Nanobody substitutions against a bacterial four helix bundle protein

Target sequence: MNTVRSYKDLIVWQKSIDLVVLVYAATKQFPSDERFGLSSQMQRASVSIAANIAEGHGRGTRSDYAHFLDMANGSVAEVETILTIARKLSHCSSEQCSTIEKQLSEIGKMLGVLRAKLRPRA

Starting nanobody (VHH) sequence: EVQLVESGGGLVQAGGSLRLSCAASGSISSILEMGWYRQAPGKQRVVVASIFDDGIAFYSNSVKGRFTISRDNAKNTVYLQMNSLKPEDTAVYYCWLWDDDLNMYWGQGTQVTVSS

This is the structural model for those sequences.
């Protein structure tokens, strides 16, 4: 009945995986000059969001979990920054950029709530 | 020990509505997050919606605008109002909760069947 907890059951992790897929689809349309620039950076940062959520979930203390969620939140900011740059350079369509922005905002909100609730007790 | 009991499932025509309930009982510390996932036969479980103790709610894209999650903290109960149901929503719906001590609990599920 009550099973061992898995990070795969966290809605924030599942949404982060979906974000990675959106980022890979969008970065495929970036100019080839960005293959080792913005495309690579955005892809790595998006994977780091999901990876840090999973790592924090497995650590076993509230403090360690909160620390990894802080790192995931930093990666959210990195993806958001790269998206802003890509938009200003017209590397992605308005629709793709908007879709990624909405997903990123939702993940950031979820991370914010979790981080606040997991802060160390005095 | 914590137990989660779902109710409210059943058979409904496409376009109809159902309201699922899930009550938590037992020795529960403060509940951080409650939610629902669903699993259709032969498929992997899929997250549906979740809600935190302050009422902030999140939805999968497949149910946004049609489903509403809510909770009653005094009763340790979460609800899922499902409107505009489609045959694709047919699944066993499971509730879960996550307490402040990072313990996670799952219910036994309730069947929802949407006929065309």
């Amino acid at each position: 009945m009550n099973t061992v907890r898995s990070y795969k059951d966290l809605i924030v992790w599942q949404k982060s995986i979906d974000l990675v897929v959106l980022v890979y689809a969008a970065t495929k349309q970036f100019p080839s000059d960005e293959r080792f620039g913005l495309s690579s950076q955005m892809q790595r940062a998006s994977v780091s969001i999901a990876a840090n959520i999973a790592e924090g979930h497995g650590r076993g203390t509230r403090s360690d979990y909160a620390h990894f969620l802080d790192m995931a939140n930093g990666s959210v900011a990195e993806v958001e920054t790269i998206l802003t740059i890509a938009r200003k350079l017209s590397h992605c369509s308005s629709e793709q950029c908007s879709t990624i922005e909405k997903q990123l905002s939702e993940i950031g909100k979820m991370l914010g709530v979790l981080r606040a609730k997991l802060r160390p007790r005095a | 020990e914590v137990q989660l009991v779902e109710s409210g499932g059943g058979l409904v025509q496409a376009g109809g509505s159902l309201r699922l309930s899930c009550a938590a009982s037992g020795s529960i510390s403060s509940i951080l997050e409650m939610g629902w996932y669903r699993q259709a036969p032969g498929k992997q479980r899929v997250v549906v919606a979740s809600i935190f103790d302050d009422g902030i709610a999140f939805y999968s894209n497949s149910v946004k605008g049609r489903f509403t999650i809510s909770r009653d903290n005094a009763k340790n109960t979460v609800y899922l109002q499902m409107n505009s149901l489609k045959p694709e929503d047919t699944a066993v719906y499971y509730c879960w909760l996550w307490d402040d001590d990072l313990n996670m609990y799952w219910g036994q599920g309730t069947q929802v069947t949407v006929s065309s």

The starting design lay against a largely helical surface of the bundle. Its CDR1 and CDR2 met the target's K109, M110, V113, L114 and K117, while CDR3 reached the target's L10, R62, Y65 and L118. Framework residues contacted the target's N-terminal stretch, including D9, I11 and Q14. Residues are numbered sequentially along each chain, without an antibody numbering scheme.

All structures and outcomes here were computed, and none was confirmed by experiment. Each mutant was made from and compared with the current lead, initially the starting design. Every substitution was in the nanobody.

1. The first mutant combined E to P at position 33, S to L at position 50 and Y to N at position 59. E33 in CDR1 had no steady partner. In CDR2, S50 grazed the target's I11, and Y59 made a backbone hydrogen bond to the target's K15. The modelled interaction became far weaker, with no reliable placement of the nanobody. Proline could have strained the backbone or leucine crowded the interface, but the effects could not be separated.

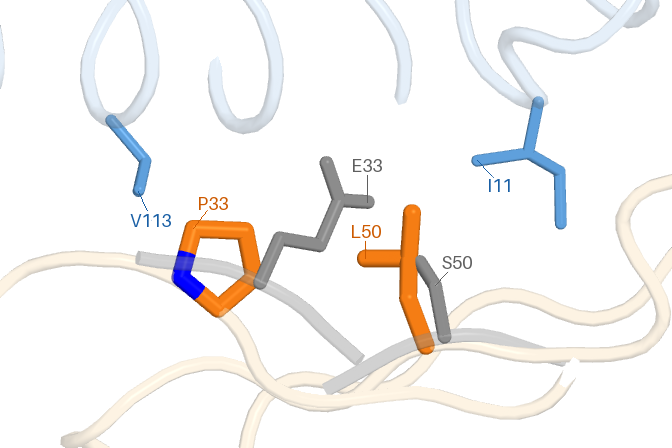
E to P at position 33 and S to L at position 50 near the target's I11 and V113, with old side chains gray, new ones orange and target residues blue. In every panel, a dashed line is a polar contact in that particular model; the text follows the consensus of the predictions, so the two can differ.

2. E to F at position 33 replaced the same uncontacted glutamate on its own. This weakened the modelled interaction greatly and left the binding geometry uncertain. No lost contact explained the result, though the position may have been less free to vary than its lack of partners suggested.

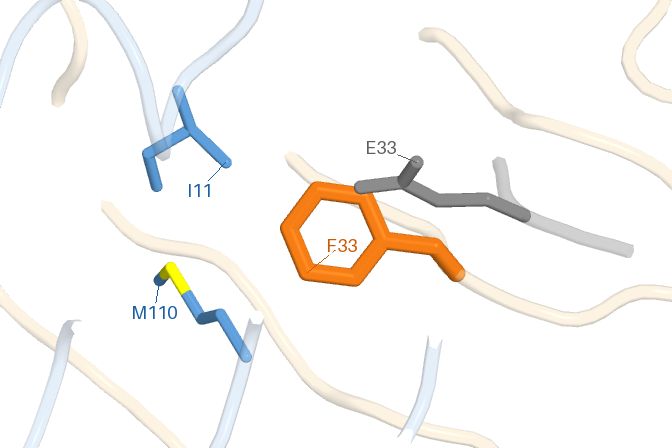
E to F at position 33, with the target's I11 and M110.

3. S to K at position 50 was paired with Y to V at position 59, changing the residues that brushed the target's I11 and hydrogen-bonded to its K15. The result was a much weaker modelled interaction and no dependable complex. A long, charged lysine may have fitted poorly beside the hydrophobic I11, although the valine could also have contributed.

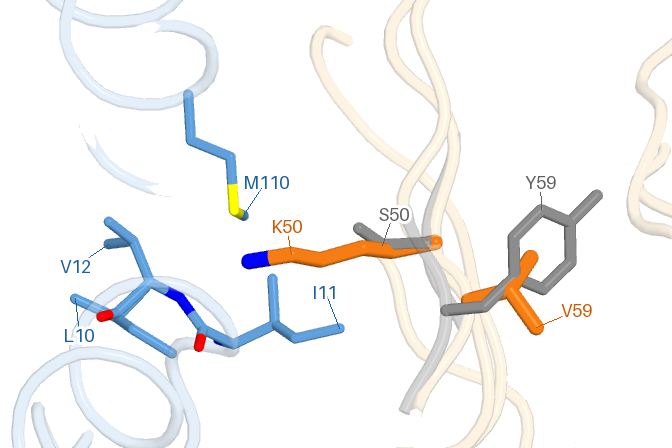
S to K at position 50 and Y to V at position 59, overlaid on the earlier design's pose, with the target's L10, I11, V12 and M110.

4. F to Y at position 58 added a hydroxyl to a CDR2 ring that rested against the target's K109 and M110. The modelled interaction got weaker, and the nanobody could not be positioned with confidence. The hydroxyl may have lacked a suitable environment in this particular background, but there were no reliable contacts to show it.

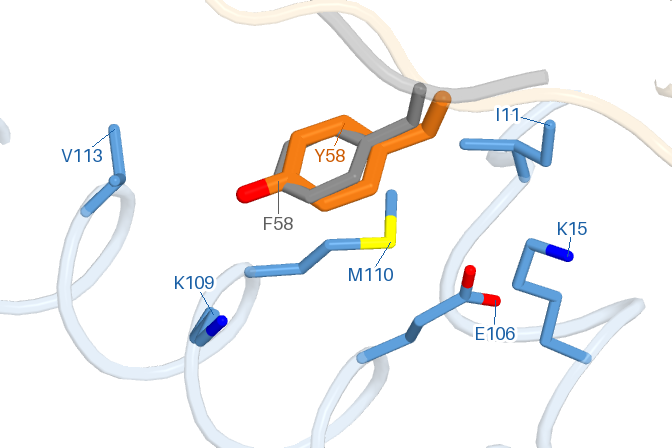
F to Y at position 58, with the target's I11, K15, E106, K109, M110 and V113.

5. This mutant carried D to S at position 53, F to L at position 58 and L to D at position 102. D53 in CDR2 had formed a salt bridge with the target's K117, and F58 had touched its K109 and M110. L102 in CDR3 had nestled among the target's T61, R62, Y65 and L118. A weaker modelled interaction followed, without a settled pose. Losing an aromatic ring or putting a charge against nonpolar surface were both plausible causes.

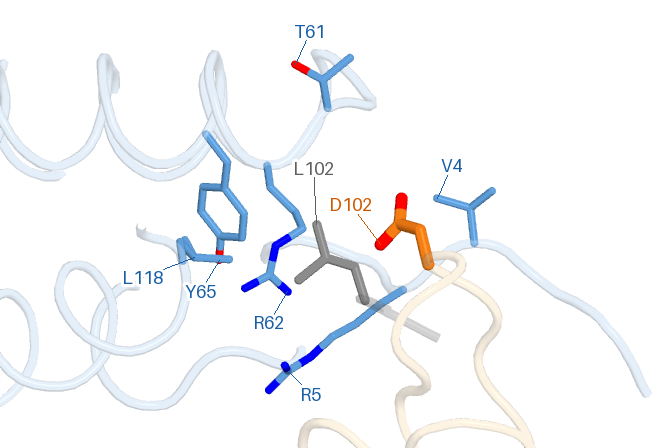
L to D at position 102, with the target's R5, T61, R62, Y65 and L118.

6. D to G at position 53, F to Y at position 58 and M to S at position 104 were made together. D53 had paired with the target's K117, F58 had lain against its K109 and M110, and M104 in CDR3 had skimmed its T3 and D9. The modelled interaction got stronger, and this mutant became the current lead.

The nanobody shifted on the target. G53 had no steady contact, Y58 lay against the target's I11, K15 and M110, and S104 formed a backbone-to-backbone hydrogen bond with the target's V4. The nanobody's L32 reached the target's L114, and its framework Y37 hydrogen-bonded to the target's Q14 and D9 backbone, while its R45 lost a salt bridge to D9. Since Y58 alone had been unfavorable, the gain probably depended on one or both accompanying substitutions, perhaps through the new pose.

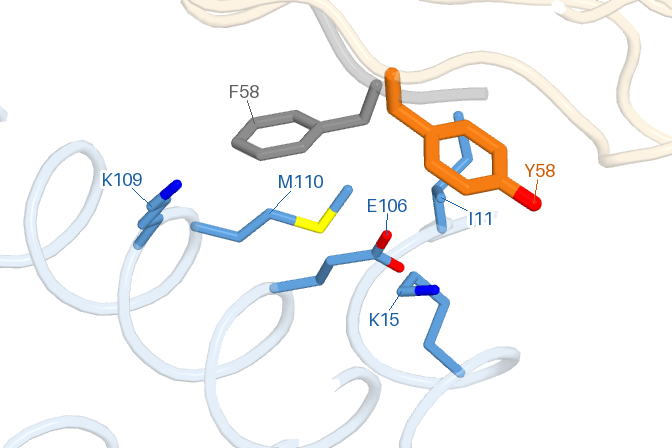
F to Y at position 58, with the target's I11, K15, E106, K109 and M110.

7. S to L at position 50 was tried alone, enlarging the serine at the edge of the target's I11. The modelled interaction was far weaker, and no trustworthy pose emerged. Leucine would ordinarily suit an isoleucine neighbor, so lack of room was the likelier problem, in keeping with mutants 1 and 3.

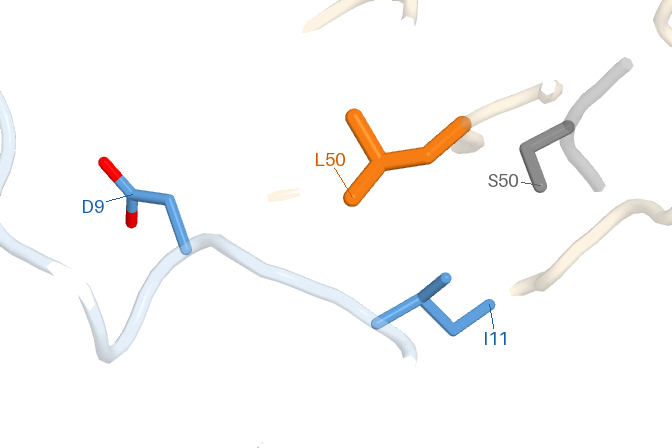
S to L at position 50, with the target's D9 and I11.

8. W to R at position 98 replaced a CDR3 tryptophan seated against the target's L10, Y65 and L114. The modelled interaction weakened sharply, leaving the nanobody's placement unresolved. Those residues formed a hydrophobic patch, which a broad indole ring probably covered much better than a flexible, charged side chain could.

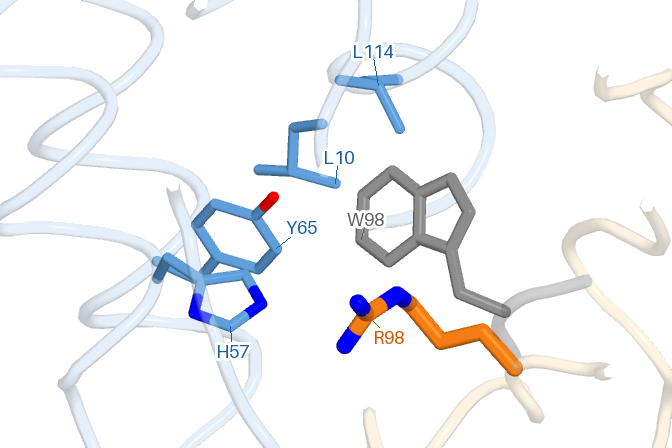
W to R at position 98, with the target's L10, H57, Y65 and L114.

9. Y to V at position 58 accompanied W to M at position 98. The tyrosine had contacted the target's I11, K15 and M110, and the tryptophan its L10, Y65 and L114. Together the substitutions made the modelled interaction much weaker, with no credible docking. Both new residues were hydrophobic, which suggested that ring size and shape mattered at one or both positions.

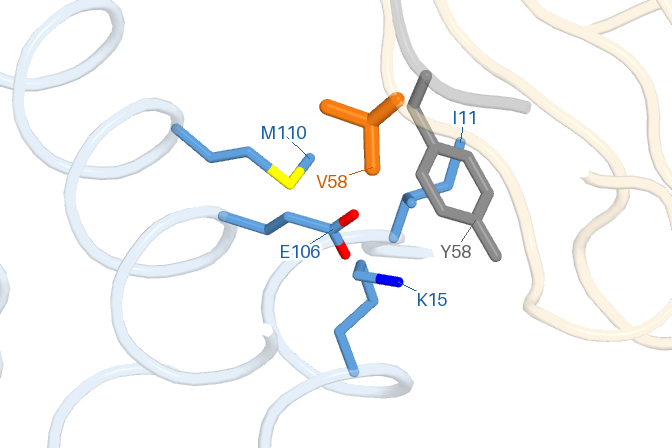
Y to V at position 58, with the target's I11, K15, E106 and M110.

10. CDR3 received W to V at position 98, L to Y at position 102 and Y to Q at position 105. W98 had covered the target's L10, Y65 and L114, L102 now lay against its G60 and Y65, and Y105 had only brushed its T3. The modelled interaction came out far weaker, and the pose was uncertain. Valine probably left much of the tryptophan's patch uncovered, though the other substitutions may have added to the loss.

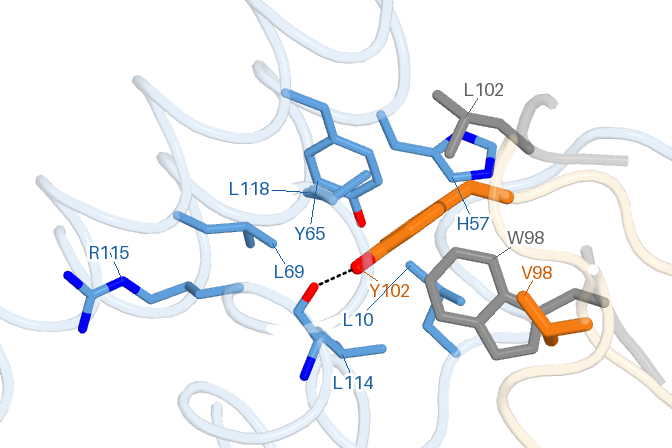
L to Y at position 102 and W to V at position 98, with the target's L10, H57, Y65, L114 and L118.

11. D to T at position 100 replaced a CDR3 aspartate that formed a salt bridge with the target's R62 in the current lead. The modelled interaction strengthened, and the threonine was carried forward. T100 rested against R62 without the charge pairing. The salt bridge was apparently dispensable, as exposed ones often are, but the contacts did not explain the gain.

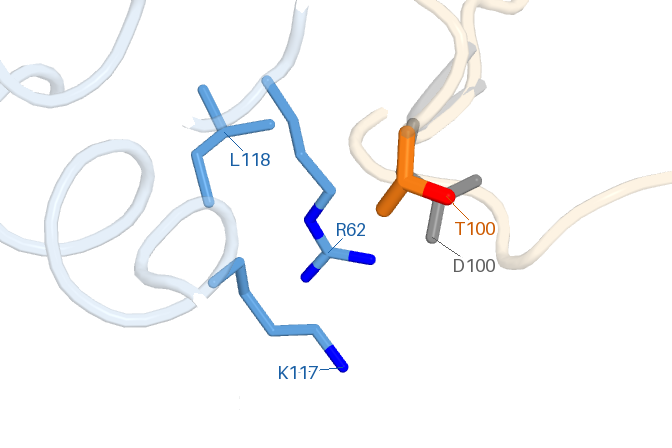
D to T at position 100, with the target's R62, K117 and L118.

12. This mutant combined W to I at position 98, T to Q at position 100 and L to N at position 102. W98 had met the target's L10, Y65 and L114, T100 its R62, and L102 its H57, G60 and Y65. The modelled interaction got far weaker, with no well-defined complex. Reduced nonpolar coverage on either side of the target's Y65 was a likely cause, although no substitution was isolated.

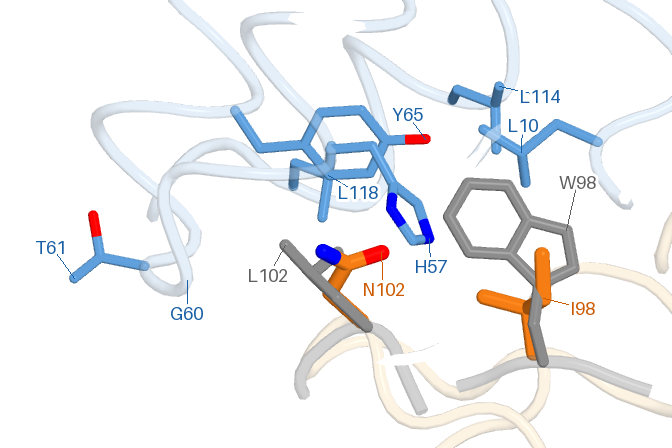
L to N at position 102 and W to I at position 98, with the target's L10, H57, G60, Y65 and L114.

13. T to E at position 100 was joined by L to A at position 102. The threonine had touched the target's R62, and the leucine its H57, G60 and Y65. A far weaker modelled interaction resulted. Even so, E100 made a salt bridge with the target's R62 and touched its L118. A102 made a backbone hydrogen bond to the target's H57 and still contacted H57 and Y65, and the nanobody's S104 formed a backbone hydrogen bond with the target's V4. These contacts did not account for the loss, though alanine may have buried too little surface.

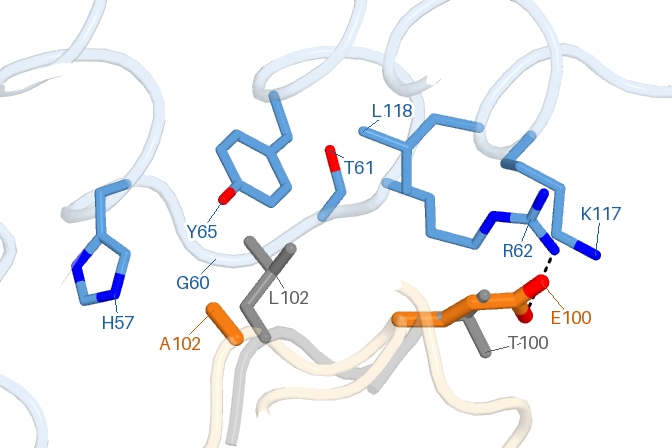
L to A at position 102 and T to E at position 100, with the target's H57, G60, R62, Y65 and L118.

14. I to G at position 28 came with I to Y at position 56. I28 in CDR1 had no steady contact, while I56 in CDR2 leaned on the target's V113. The modelled interaction grew stronger, making this mutant the current lead. G28 also lacked a partner, Y56 lay against the target's K109 and M110, and the nanobody's L102 gained a backbone hydrogen bond to the target's H57. A flat ring could plausibly cover the methionine and the lysine's aliphatic stem, but an indirect effect of the glycine could not be excluded.

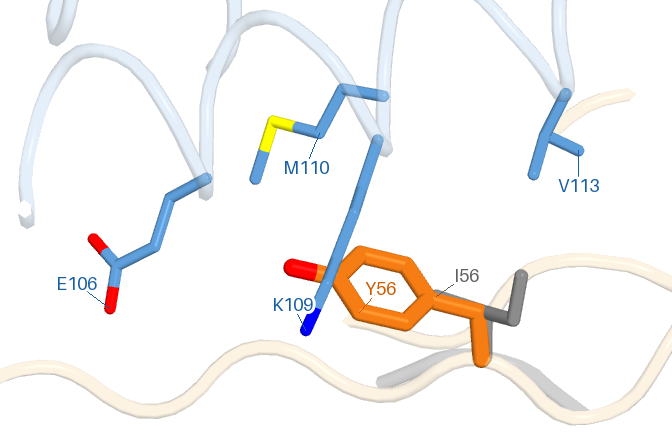
I to Y at position 56, with the target's E106, K109, M110 and V113.

15. L to I at position 32 changed the branching of a CDR1 side chain that sat against the target's L114, K117 and L118. The modelled interaction stayed about the same, and leucine was retained. I32 touched those residues only lightly. The nanobody's Y56 picked up the target's V113, while its T100 lost the target's L118, so small gains and losses may have cancelled.

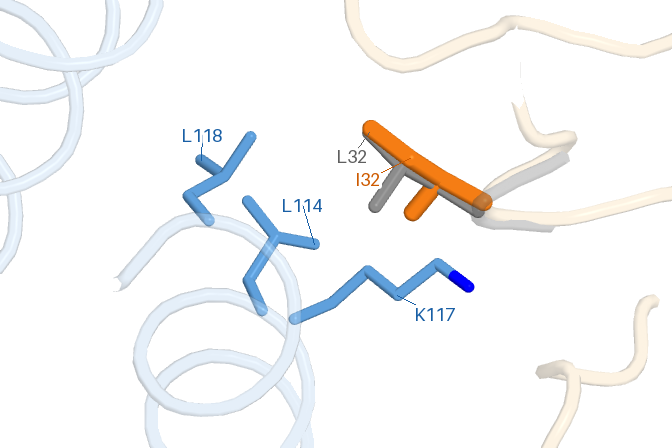
L to I at position 32, with the target's L114, K117 and L118.

16. T to D at position 100 restored the original aspartate where threonine now touched the target's R62 and L118. There was little change in the modelled interaction, and the current lead was kept. D100 regained the salt bridge to R62 but did not contact L118, possibly an even trade. Threonine's earlier advantage thus seemed to depend on the background.

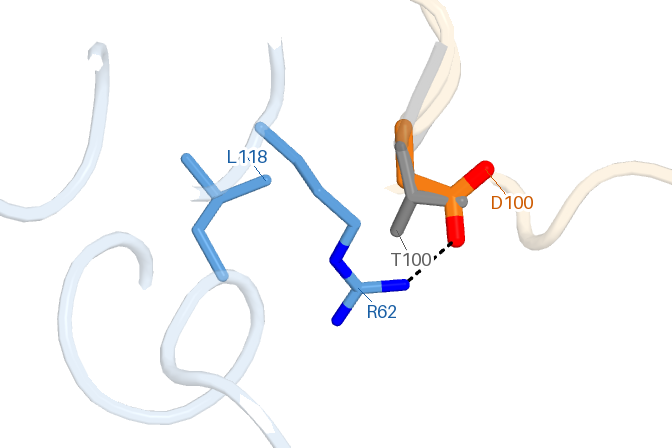
T to D at position 100, with the target's R62 and L118.

17. E to K at position 33, F to L at position 52 and L to N at position 102 were combined. E33 now grazed the target's I11, and F52 in CDR2 covered its M110, V113 and L114. L102 lay against the target's H57, G60 and Y65, with a backbone hydrogen bond to H57. The modelled interaction became much weaker, and no convincing pose was found. The charge reversal, the missing ring and the polar replacement for leucine could each have been responsible.

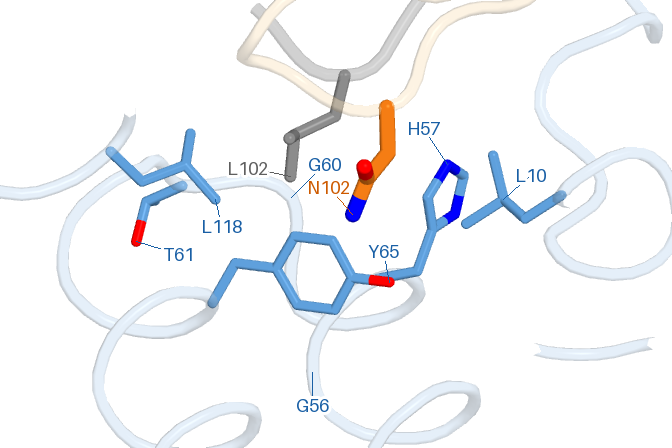
L to N at position 102, overlaid on the earlier design's pose, with the target's L10, H57, G60, Y65 and L118.

18. W to E at position 96 replaced a tryptophan at the base of CDR3 that lay against the target's D9 and L10. This left the modelled interaction far weaker and the arrangement of the chains in doubt. Glutamate removed a large ring from L10 and would have put a negative charge near D9, both probably unfavorable.

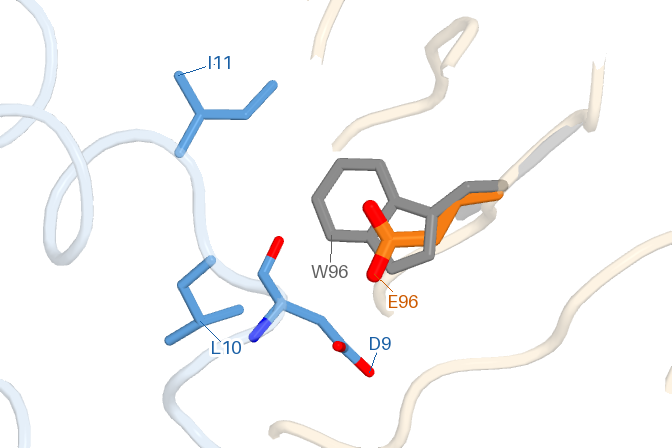
W to E at position 96, overlaid on the earlier design's pose, with the target's D9, L10 and I11.

19. Y to E at position 56 was paired with W to L at position 96. Y56 had rested on the target's K109 and M110, and W96 on its D9 and L10. The modelled interaction weakened greatly, without a reliable pose. Neither an acid near the lysine nor a smaller hydrophobe near L10 rescued the pair, suggesting that at least one of the rings was needed.

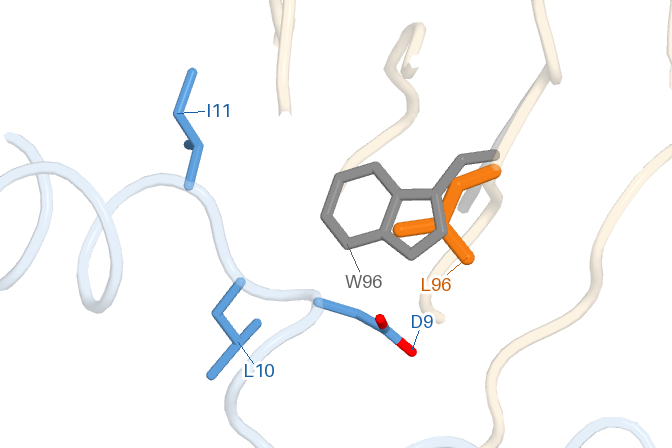
W to L at position 96, with the target's D9, L10 and I11.

The best design overall was mutant 14, which had a confidently predicted interface and a far stronger modelled interaction than the starting design. It carried G28, G53, Y56, Y58, T100 and S104.

Final sequence: EVQLVESGGGLVQAGGSLRLSCAASGSGSSILEMGWYRQAPGKQRVVVASIFGDGYAYYSNSVKGRFTISRDNAKNTVYLQMNSLKPEDTAVYYCWLWDTDLNSYWGQGTQVTVSS

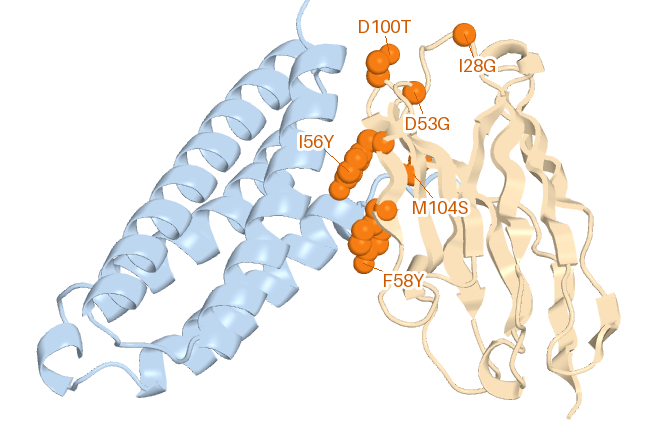
The whole final complex, with the target pale blue, the nanobody pale orange and side chains that differ from the start as orange spheres.

The predictions favored broad aromatic coverage of this target's nonpolar surface. The clearest cases were the nanobody's W98, against the target's L10, Y65 and L114, and W96, against its D9 and L10. In CDR2, the favored arrangement placed F52, Y56 and Y58 around the target's M110, extending to its I11, K15, K109, V113 and L114. The evidence for these CDR2 rings came mostly from combined substitutions, and Y58 was favored only alongside G53 and S104.

Around that core, the predictions favored leucine at nanobody position 102, against the target's H57, G60 and Y65, although it was never varied alone. Leucine or isoleucine served at position 32, and threonine or aspartate at position 100. The nanobody's Y37 and N103 supplied hydrogen bonds to the target's N-terminal stretch but were not tested. Salt bridges to the target's D9, R62 and K117 appeared dispensable.

The predictions argued against enlarging the nanobody's S50, replacing its E33 despite that residue's sparse contacts, or exchanging its interface rings for smaller or charged side chains.